# Side-chain changes in a minibinder against haloacid dehalogenase

The target is haloacid dehalogenase from Cyanophyceae.

Target sequence: MEIKGTVAFDIIGTCFSLEKPRQSLISLGAPAHSLELWFAQSLRDAFALSYAGGYQPLIEVLAAELPRTMKLLGITAERTQLEKAIASVSELELQPGALPAFQSLIDAGWRIVALTNGSEHSTRQLLERAEAIDYFSSIFSCDATFQN

Starting binder, the first reference: SLDLSPEELEEALGLKIIENAESDEEADRKLKAVAEAASSGEPPVSVTINAKTKEQAREALRIVKEKFFN

Structure prediction before any mutation:
């Protein structure tokens, strides 16, 4: 009846595992930590683009950055390998503890919302595929709508 | 296994507790501001908790820790 408050979850990397993208990079011959480099450079590029008055969806920034990250690491990758790694970002899996946590919070009287670095649309698709969307009352995206 | 204070756990896990809003709409505005701050170069947080009391917020944190981390 009365809501105790709101728990806001970061979605990508917190609720959803980045292990599929990590394994895709490993299959390219990249070290496991290359994931963090790729994402950090992509987020920095997205911020710089937004500051300059431009915008691209995060997935497009990731796609443009991946070849640069591989080149920096000295890795030669085929086009299809790069495309598979980029596609894996749309195929994230929910962390094993996420659904039990969402259910426990709802049962204890908490409202749940999403904070996301992705678009609202892509985040909704992730949540729908994981059958988790109904736990969330709102999605707040920090993608490009900030600073554009 | 480490026995950390609630404040140390908040910092270590990237969690943030904010004061309870008077309505769901106010909570949404505060949380949208957190999301906007992250986009402008502030470090993102994994979980943000807005509760009426710190005791309630710590209970939500306990649930999250238990289910996600153990």

All structures and outcomes here are computed predictions, not laboratory measurements.

## 1. Glu36Ser

When Glu36Ser is introduced into the reference, predicted binding holds steady. Glu36, in binder helix 2, rests against target Phe146, whereas serine only grazes target Thr145. The Phe146 contact appears dispensable, and the reference keeps glutamate.

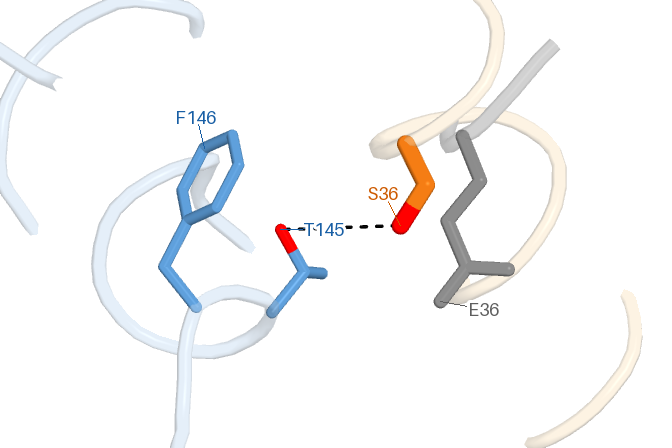
Glu36Ser beside target Thr145 and Phe146, with the old side chain gray, the new one orange and target residues blue. In every panel, a dashed line is a polar contact in that particular model; the discussion ignores those that don't recur across predictions.

## 2. Asn50Phe

Asn50Phe is a large gain for predicted binding and is carried forward. Either residue, in binder strand 2, forms a backbone hydrogen bond with target Thr6. Binder Ala35 and Ala38 now meet target Cys142, while binder Leu31 leaves Thr6. Phenylalanine favors strand geometry more than asparagine does, so it may steady the pairing between the chains.

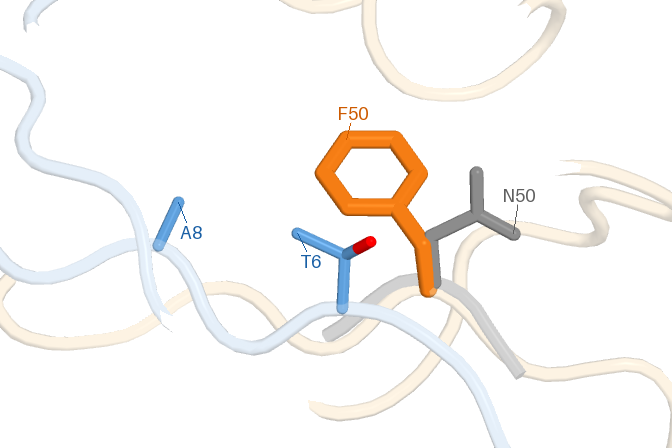
Asn50Phe with target Thr6 and Ala8.

## 3. Phe50Ser

The Phe50Ser change seems to hurt modelled binding, so phenylalanine stays. The backbone bond to target Thr6 survives, but binder Leu31 returns to Thr6 and binder Ala38 loses target Cys142. This partial reversal suggests that a large hydrophobic residue supports the strand better than a small polar one.

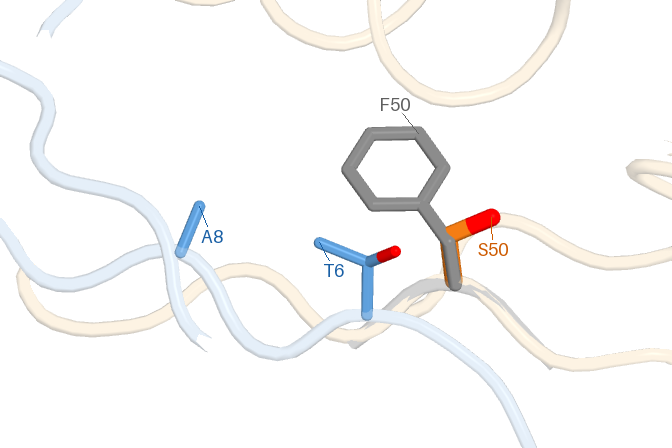
Phe50Ser with target Thr6 and Ala8.

## 4. Asp28Phe + Ala60Leu

Asp28Phe + Ala60Leu leaves the binder's predicted hold much looser and is set aside. In the reference, Asp28 of helix 2 forms a salt bridge with target Arg111 and touches target Phe140, while Ala60 of helix 3 lies against target Trp110. The variant cannot be placed reliably on the target. Lost charge pairing and crowding are both plausible causes.

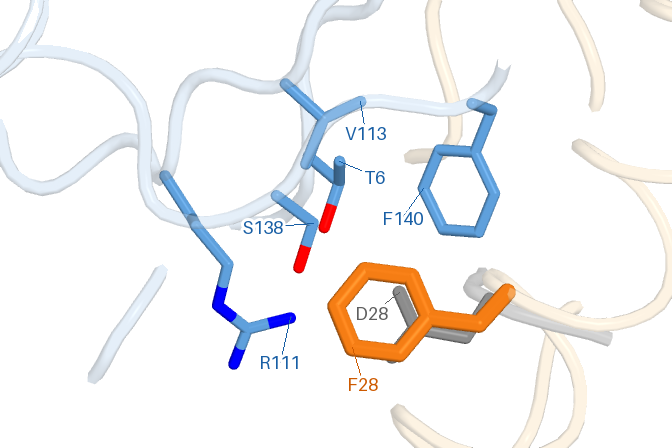
Asp28Phe among target Thr6, Arg111, Val113 and Phe140.

## 5. Lys32Ala + Ala60Leu

Computed binding strength for Lys32Ala + Ala60Leu seems far lower than for the reference. Binder position 32, in helix 2, only brushes target Phe140 with either residue. Leu60 reaches target Val7 and Leu105 as well as Trp110, but binder Ile49 loses Val7 and binder Ile63 loses target Ser104. Leucine may wedge the surfaces apart, although its effect is not isolated.

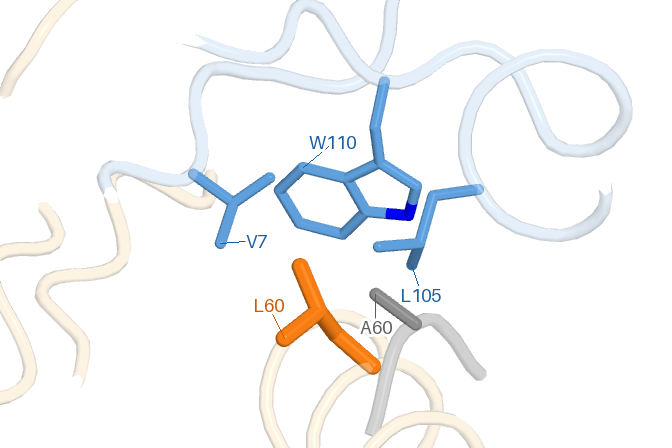
Ala60Leu with target Val7, Leu105 and Trp110.

## 6. Thr48Val

With Thr48Val in the reference, predicted binding holds steady, and threonine is retained. The backbone hydrogen bond from this strand 2 position to target Ala8 persists, though binder Ala35 and Ala38 leave target Cys142. Valine has threonine's branched shape, so the hydroxyl appears unnecessary.

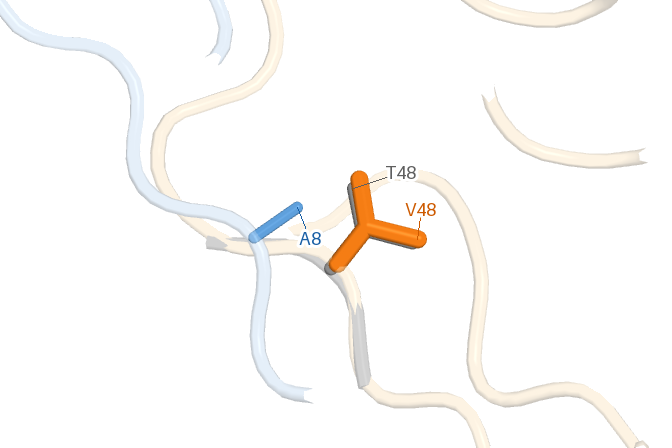
Thr48Val opposite target Ala8.

## 7. Ala27Asp

Ala27Asp is a loss for predicted binding. Ala27, in binder helix 2, scarcely reaches target Thr6 and Arg111. Aspartate presses against Thr6 and hydrogen-bonds to it, while binder Ala38 loses target Cys142. The new bond may not repay the cost of withdrawing a carboxylate from water.

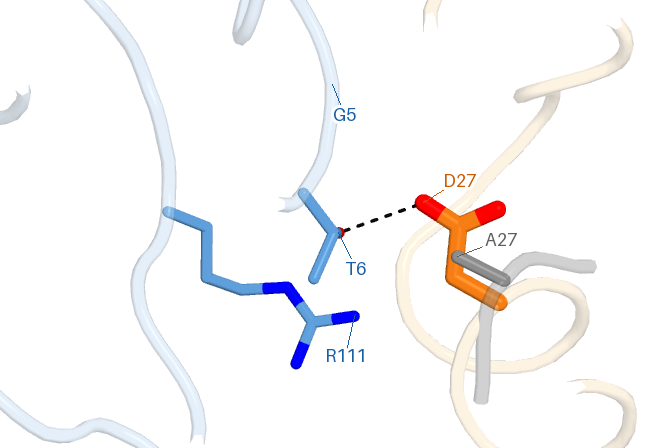
Ala27Asp near target Gly5, Thr6 and Arg111.

## 8. Leu31Phe

The Leu31Phe change seems to hurt modelled binding severely. From binder helix 2, leucine covers target Ala8 and Phe140. The ring adds target Thr6, Val113 and Leu115, but binder Ala35 and Ala38 both lose target Cys142. Its bulk may prop the helix away from the target's strands.

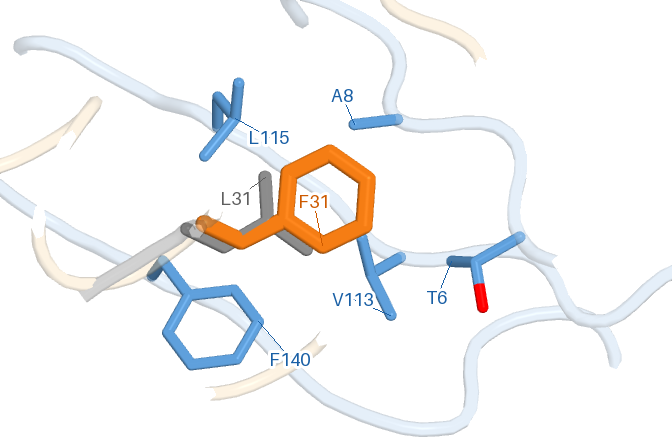
Leu31Phe among target Thr6, Ala8, Val113, Leu115 and Phe140.

## 9. Lys67Tyr

Lys67Tyr leaves the predicted hold as it was, and lysine stays. Both residues reach from binder helix 3 to Pro100 and Ala101 of a target helix. Tyrosine adds a hydrogen bond to target Ser104, which perhaps merely replaces one to water.

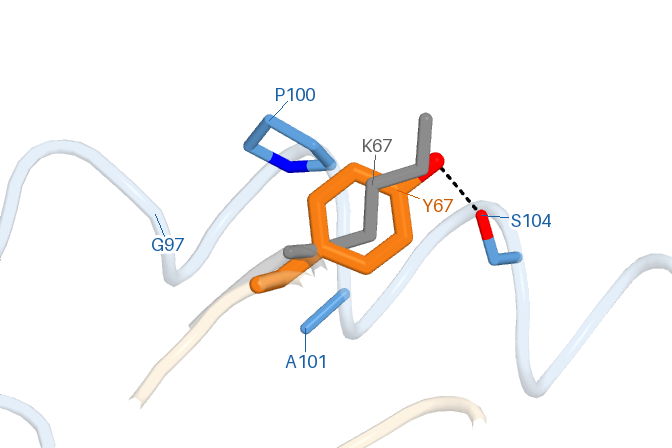
Lys67Tyr with target Pro100, Ala101 and Ser104.

## 10. Ala60Tyr

Predicted binding strength for Ala60Tyr seems far below that of the reference. Alanine fits against target Trp110, whereas the tyrosine variant has no dependable bound arrangement. This single change, consistent with both Ala60Leu variants, suggests room for only a small side chain.

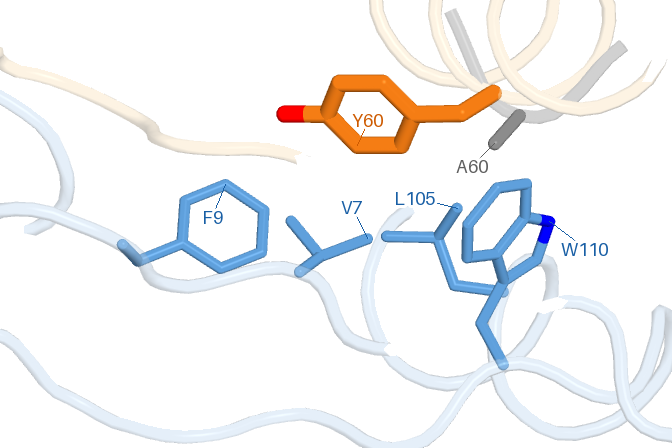
Ala60Tyr with target Val7, Phe9, Leu105 and Trp110.

## 11. Lys52His + Ile63Trp

When Lys52His + Ile63Trp is introduced, predicted binding declines sharply. In the reference, loop residue Lys52 skims target Lys4, and Ile63 of helix 3 sits against target Ser104 and Leu105. The variant's placement is too uncertain to assign contacts. Tryptophan may overfill the space between the helices, but neither change is tested alone.

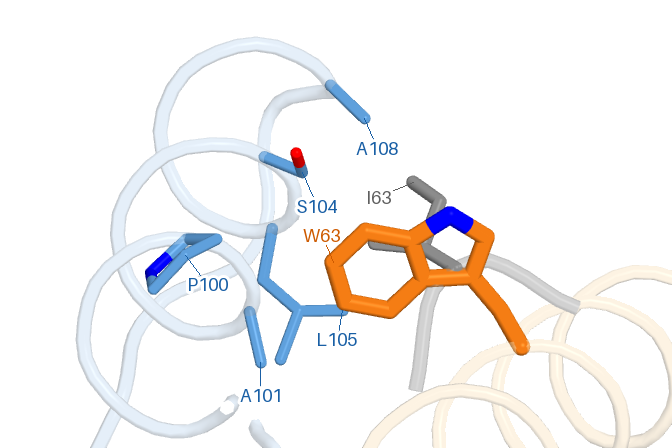
Ile63Trp near target Ala101, Ser104, Leu105 and Ala108.

## 12. Asp28Lys

Asp28Lys is a loss for computed binding. Lysine still touches target Phe140 but forfeits the salt bridge to target Arg111, and binder Asp24 loses its packing and backbone hydrogen bond with that arginine. Repulsion between the positive charges is a likely cause.

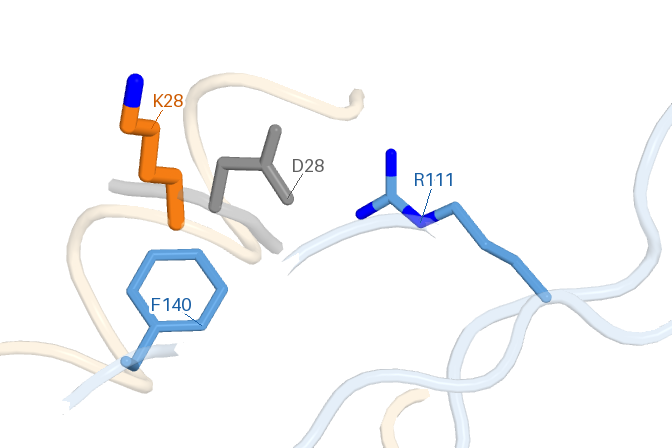
Asp28Lys with target Arg111 and Phe140.

## 13. Thr48Ile + Val64Tyr

Thr48Ile + Val64Tyr seems to do nothing for predicted binding and is not kept. Binder position 48 retains its backbone bond to target Ala8. In binder helix 3, Val64 touches target Phe9 and Leu105, while tyrosine keeps only Phe9. Both changes appear tolerated, though opposing effects could cancel.

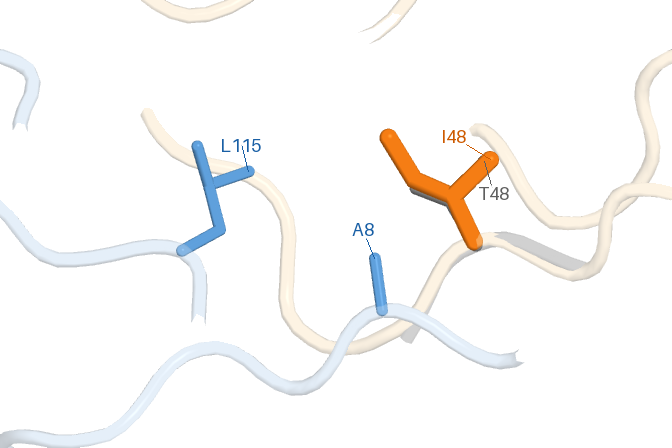
Thr48Ile with target Ala8 and Leu115.

## 14. Asp24Glu + Phe68Leu

Asp24Glu + Phe68Leu leaves the predicted hold tighter, and the variant becomes the reference. Glu24, in binder helix 2, keeps the salt bridge and packing with target Arg111 but drops the backbone hydrogen bond. Leu68, in helix 3, retains target Phe9, Gln95 and Ala98 while releasing Thr14, Cys15 and Ala101. Binder Phe69 now meets Thr14, perhaps because leucine makes room. Either change could account for the gain.

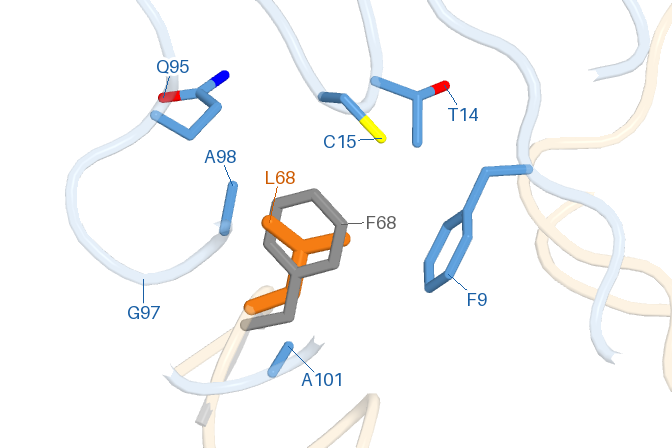
Phe68Leu among target Phe9, Thr14, Cys15, Gln95, Ala98 and Ala101.

## 15. Leu15Ile

Modelled binding strength for Leu15Ile seems higher than for the reference, and the change is carried forward. Neither residue, in binder strand 1, makes lasting contact with the target. Binder Ala27 settles onto target Thr6, while salt bridges from binder Glu24 and Lys52 to target Arg111 and Glu2, respectively, disappear. These contacts do not clearly explain the gain, which may arise within the binder's fold.

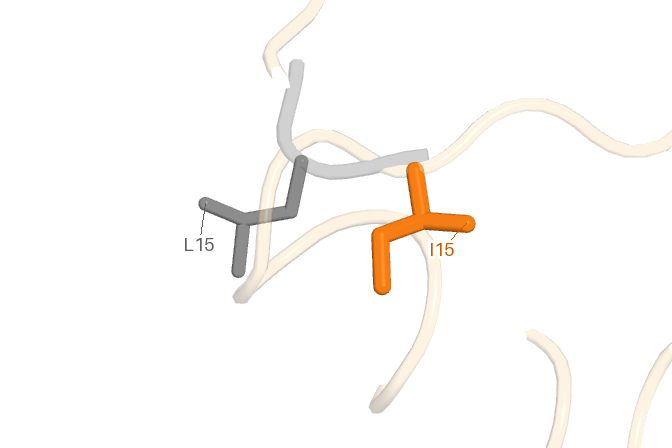
Leu15Ile, with no target residue near enough to draw.

## 16. Val34Lys

When Val34Lys enters the reference, predicted binding declines, so valine stays. Valine, in binder helix 2, hardly reaches target Leu115, whereas lysine lies against it. Binder Lys52 regains its salt bridge to target Glu2, but binder Ala27 leaves target Thr6. Placing a charge beside a hydrophobic residue may be the cost.

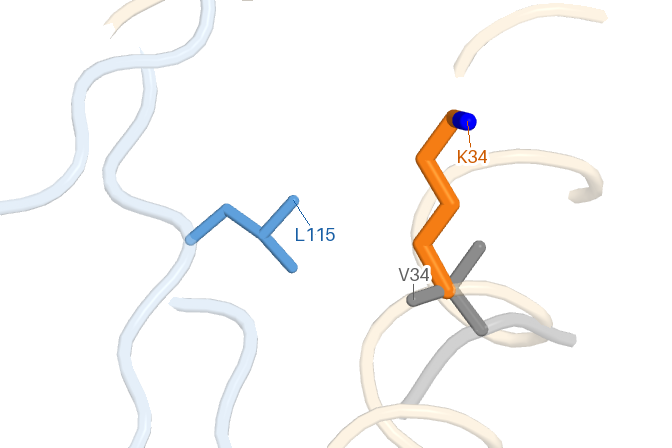
Val34Lys beside target Leu115.

## 17. Phe50His + Lys67His

Phe50His + Lys67His is a large loss for predicted binding. Phe50 in the current reference both leans on target Thr6 and bonds to its backbone; His50 keeps only the bond. His67 preserves contact with target Pro100 and Ala101 and hydrogen-bonds to target Ser104, as tyrosine does without penalty. Position 50 is thus the likelier cause, though the changes are not separated.

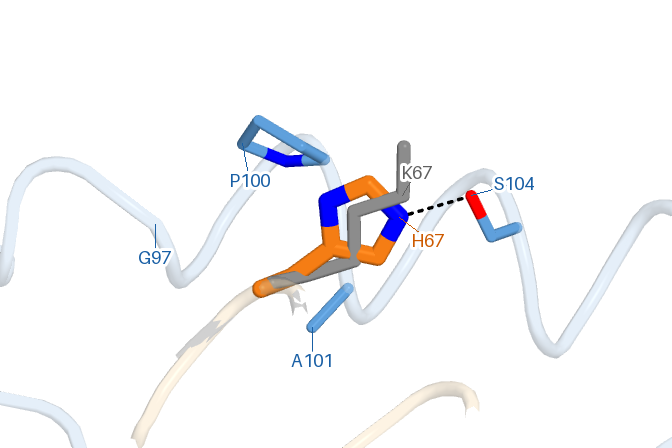
Lys67His with target Pro100, Ala101 and Ser104.

## The final design and what the predictions favor

The best design carries Leu15Ile + Asp24Glu + Asn50Phe + Phe68Leu. It has a confidently modelled interface and is predicted to bind far better than the start.

Final sequence: SLDLSPEELEEALGIKIIENAESEEEADRKLKAVAEAASSGEPPVSVTIFAKTKEQAREALRIVKEKLFN

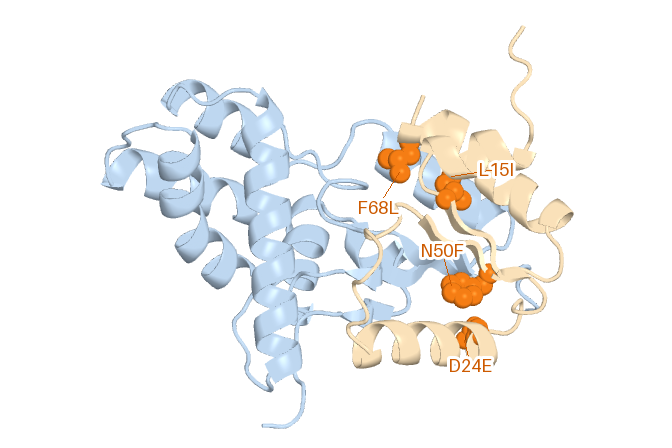
The final complex, with the target pale blue, the binder pale orange and side chains that differ from the start as orange spheres.

The predictions favor backbone pairing of binder positions 46, 48 and 50 with target Asp10, Ala8 and Thr6. Phenylalanine is the best residue tried at 50, while 48 accepts the branched threonine, valine or isoleucine.

In binder helix 2, they favor aspartate at 28 opposite target Arg111 and leucine at 31 against target Ala8 and Phe140. In helix 3, they favor a small residue at 60 against target Trp110, with hydrophobic residues at 63, 64 and 68 covering target Phe9 and the adjacent helix. Leu68 is supported only together with Glu24. Away from the interface, isoleucine is preferred at 15.

They disfavor aromatic bulk at 31 and 60, and possibly 63, as well as aspartate at 27 and lysine at 28 or 34. Several of these changes add contacts yet weaken predicted binding, so matching size and charge to each site appears to matter more than touching more of the target.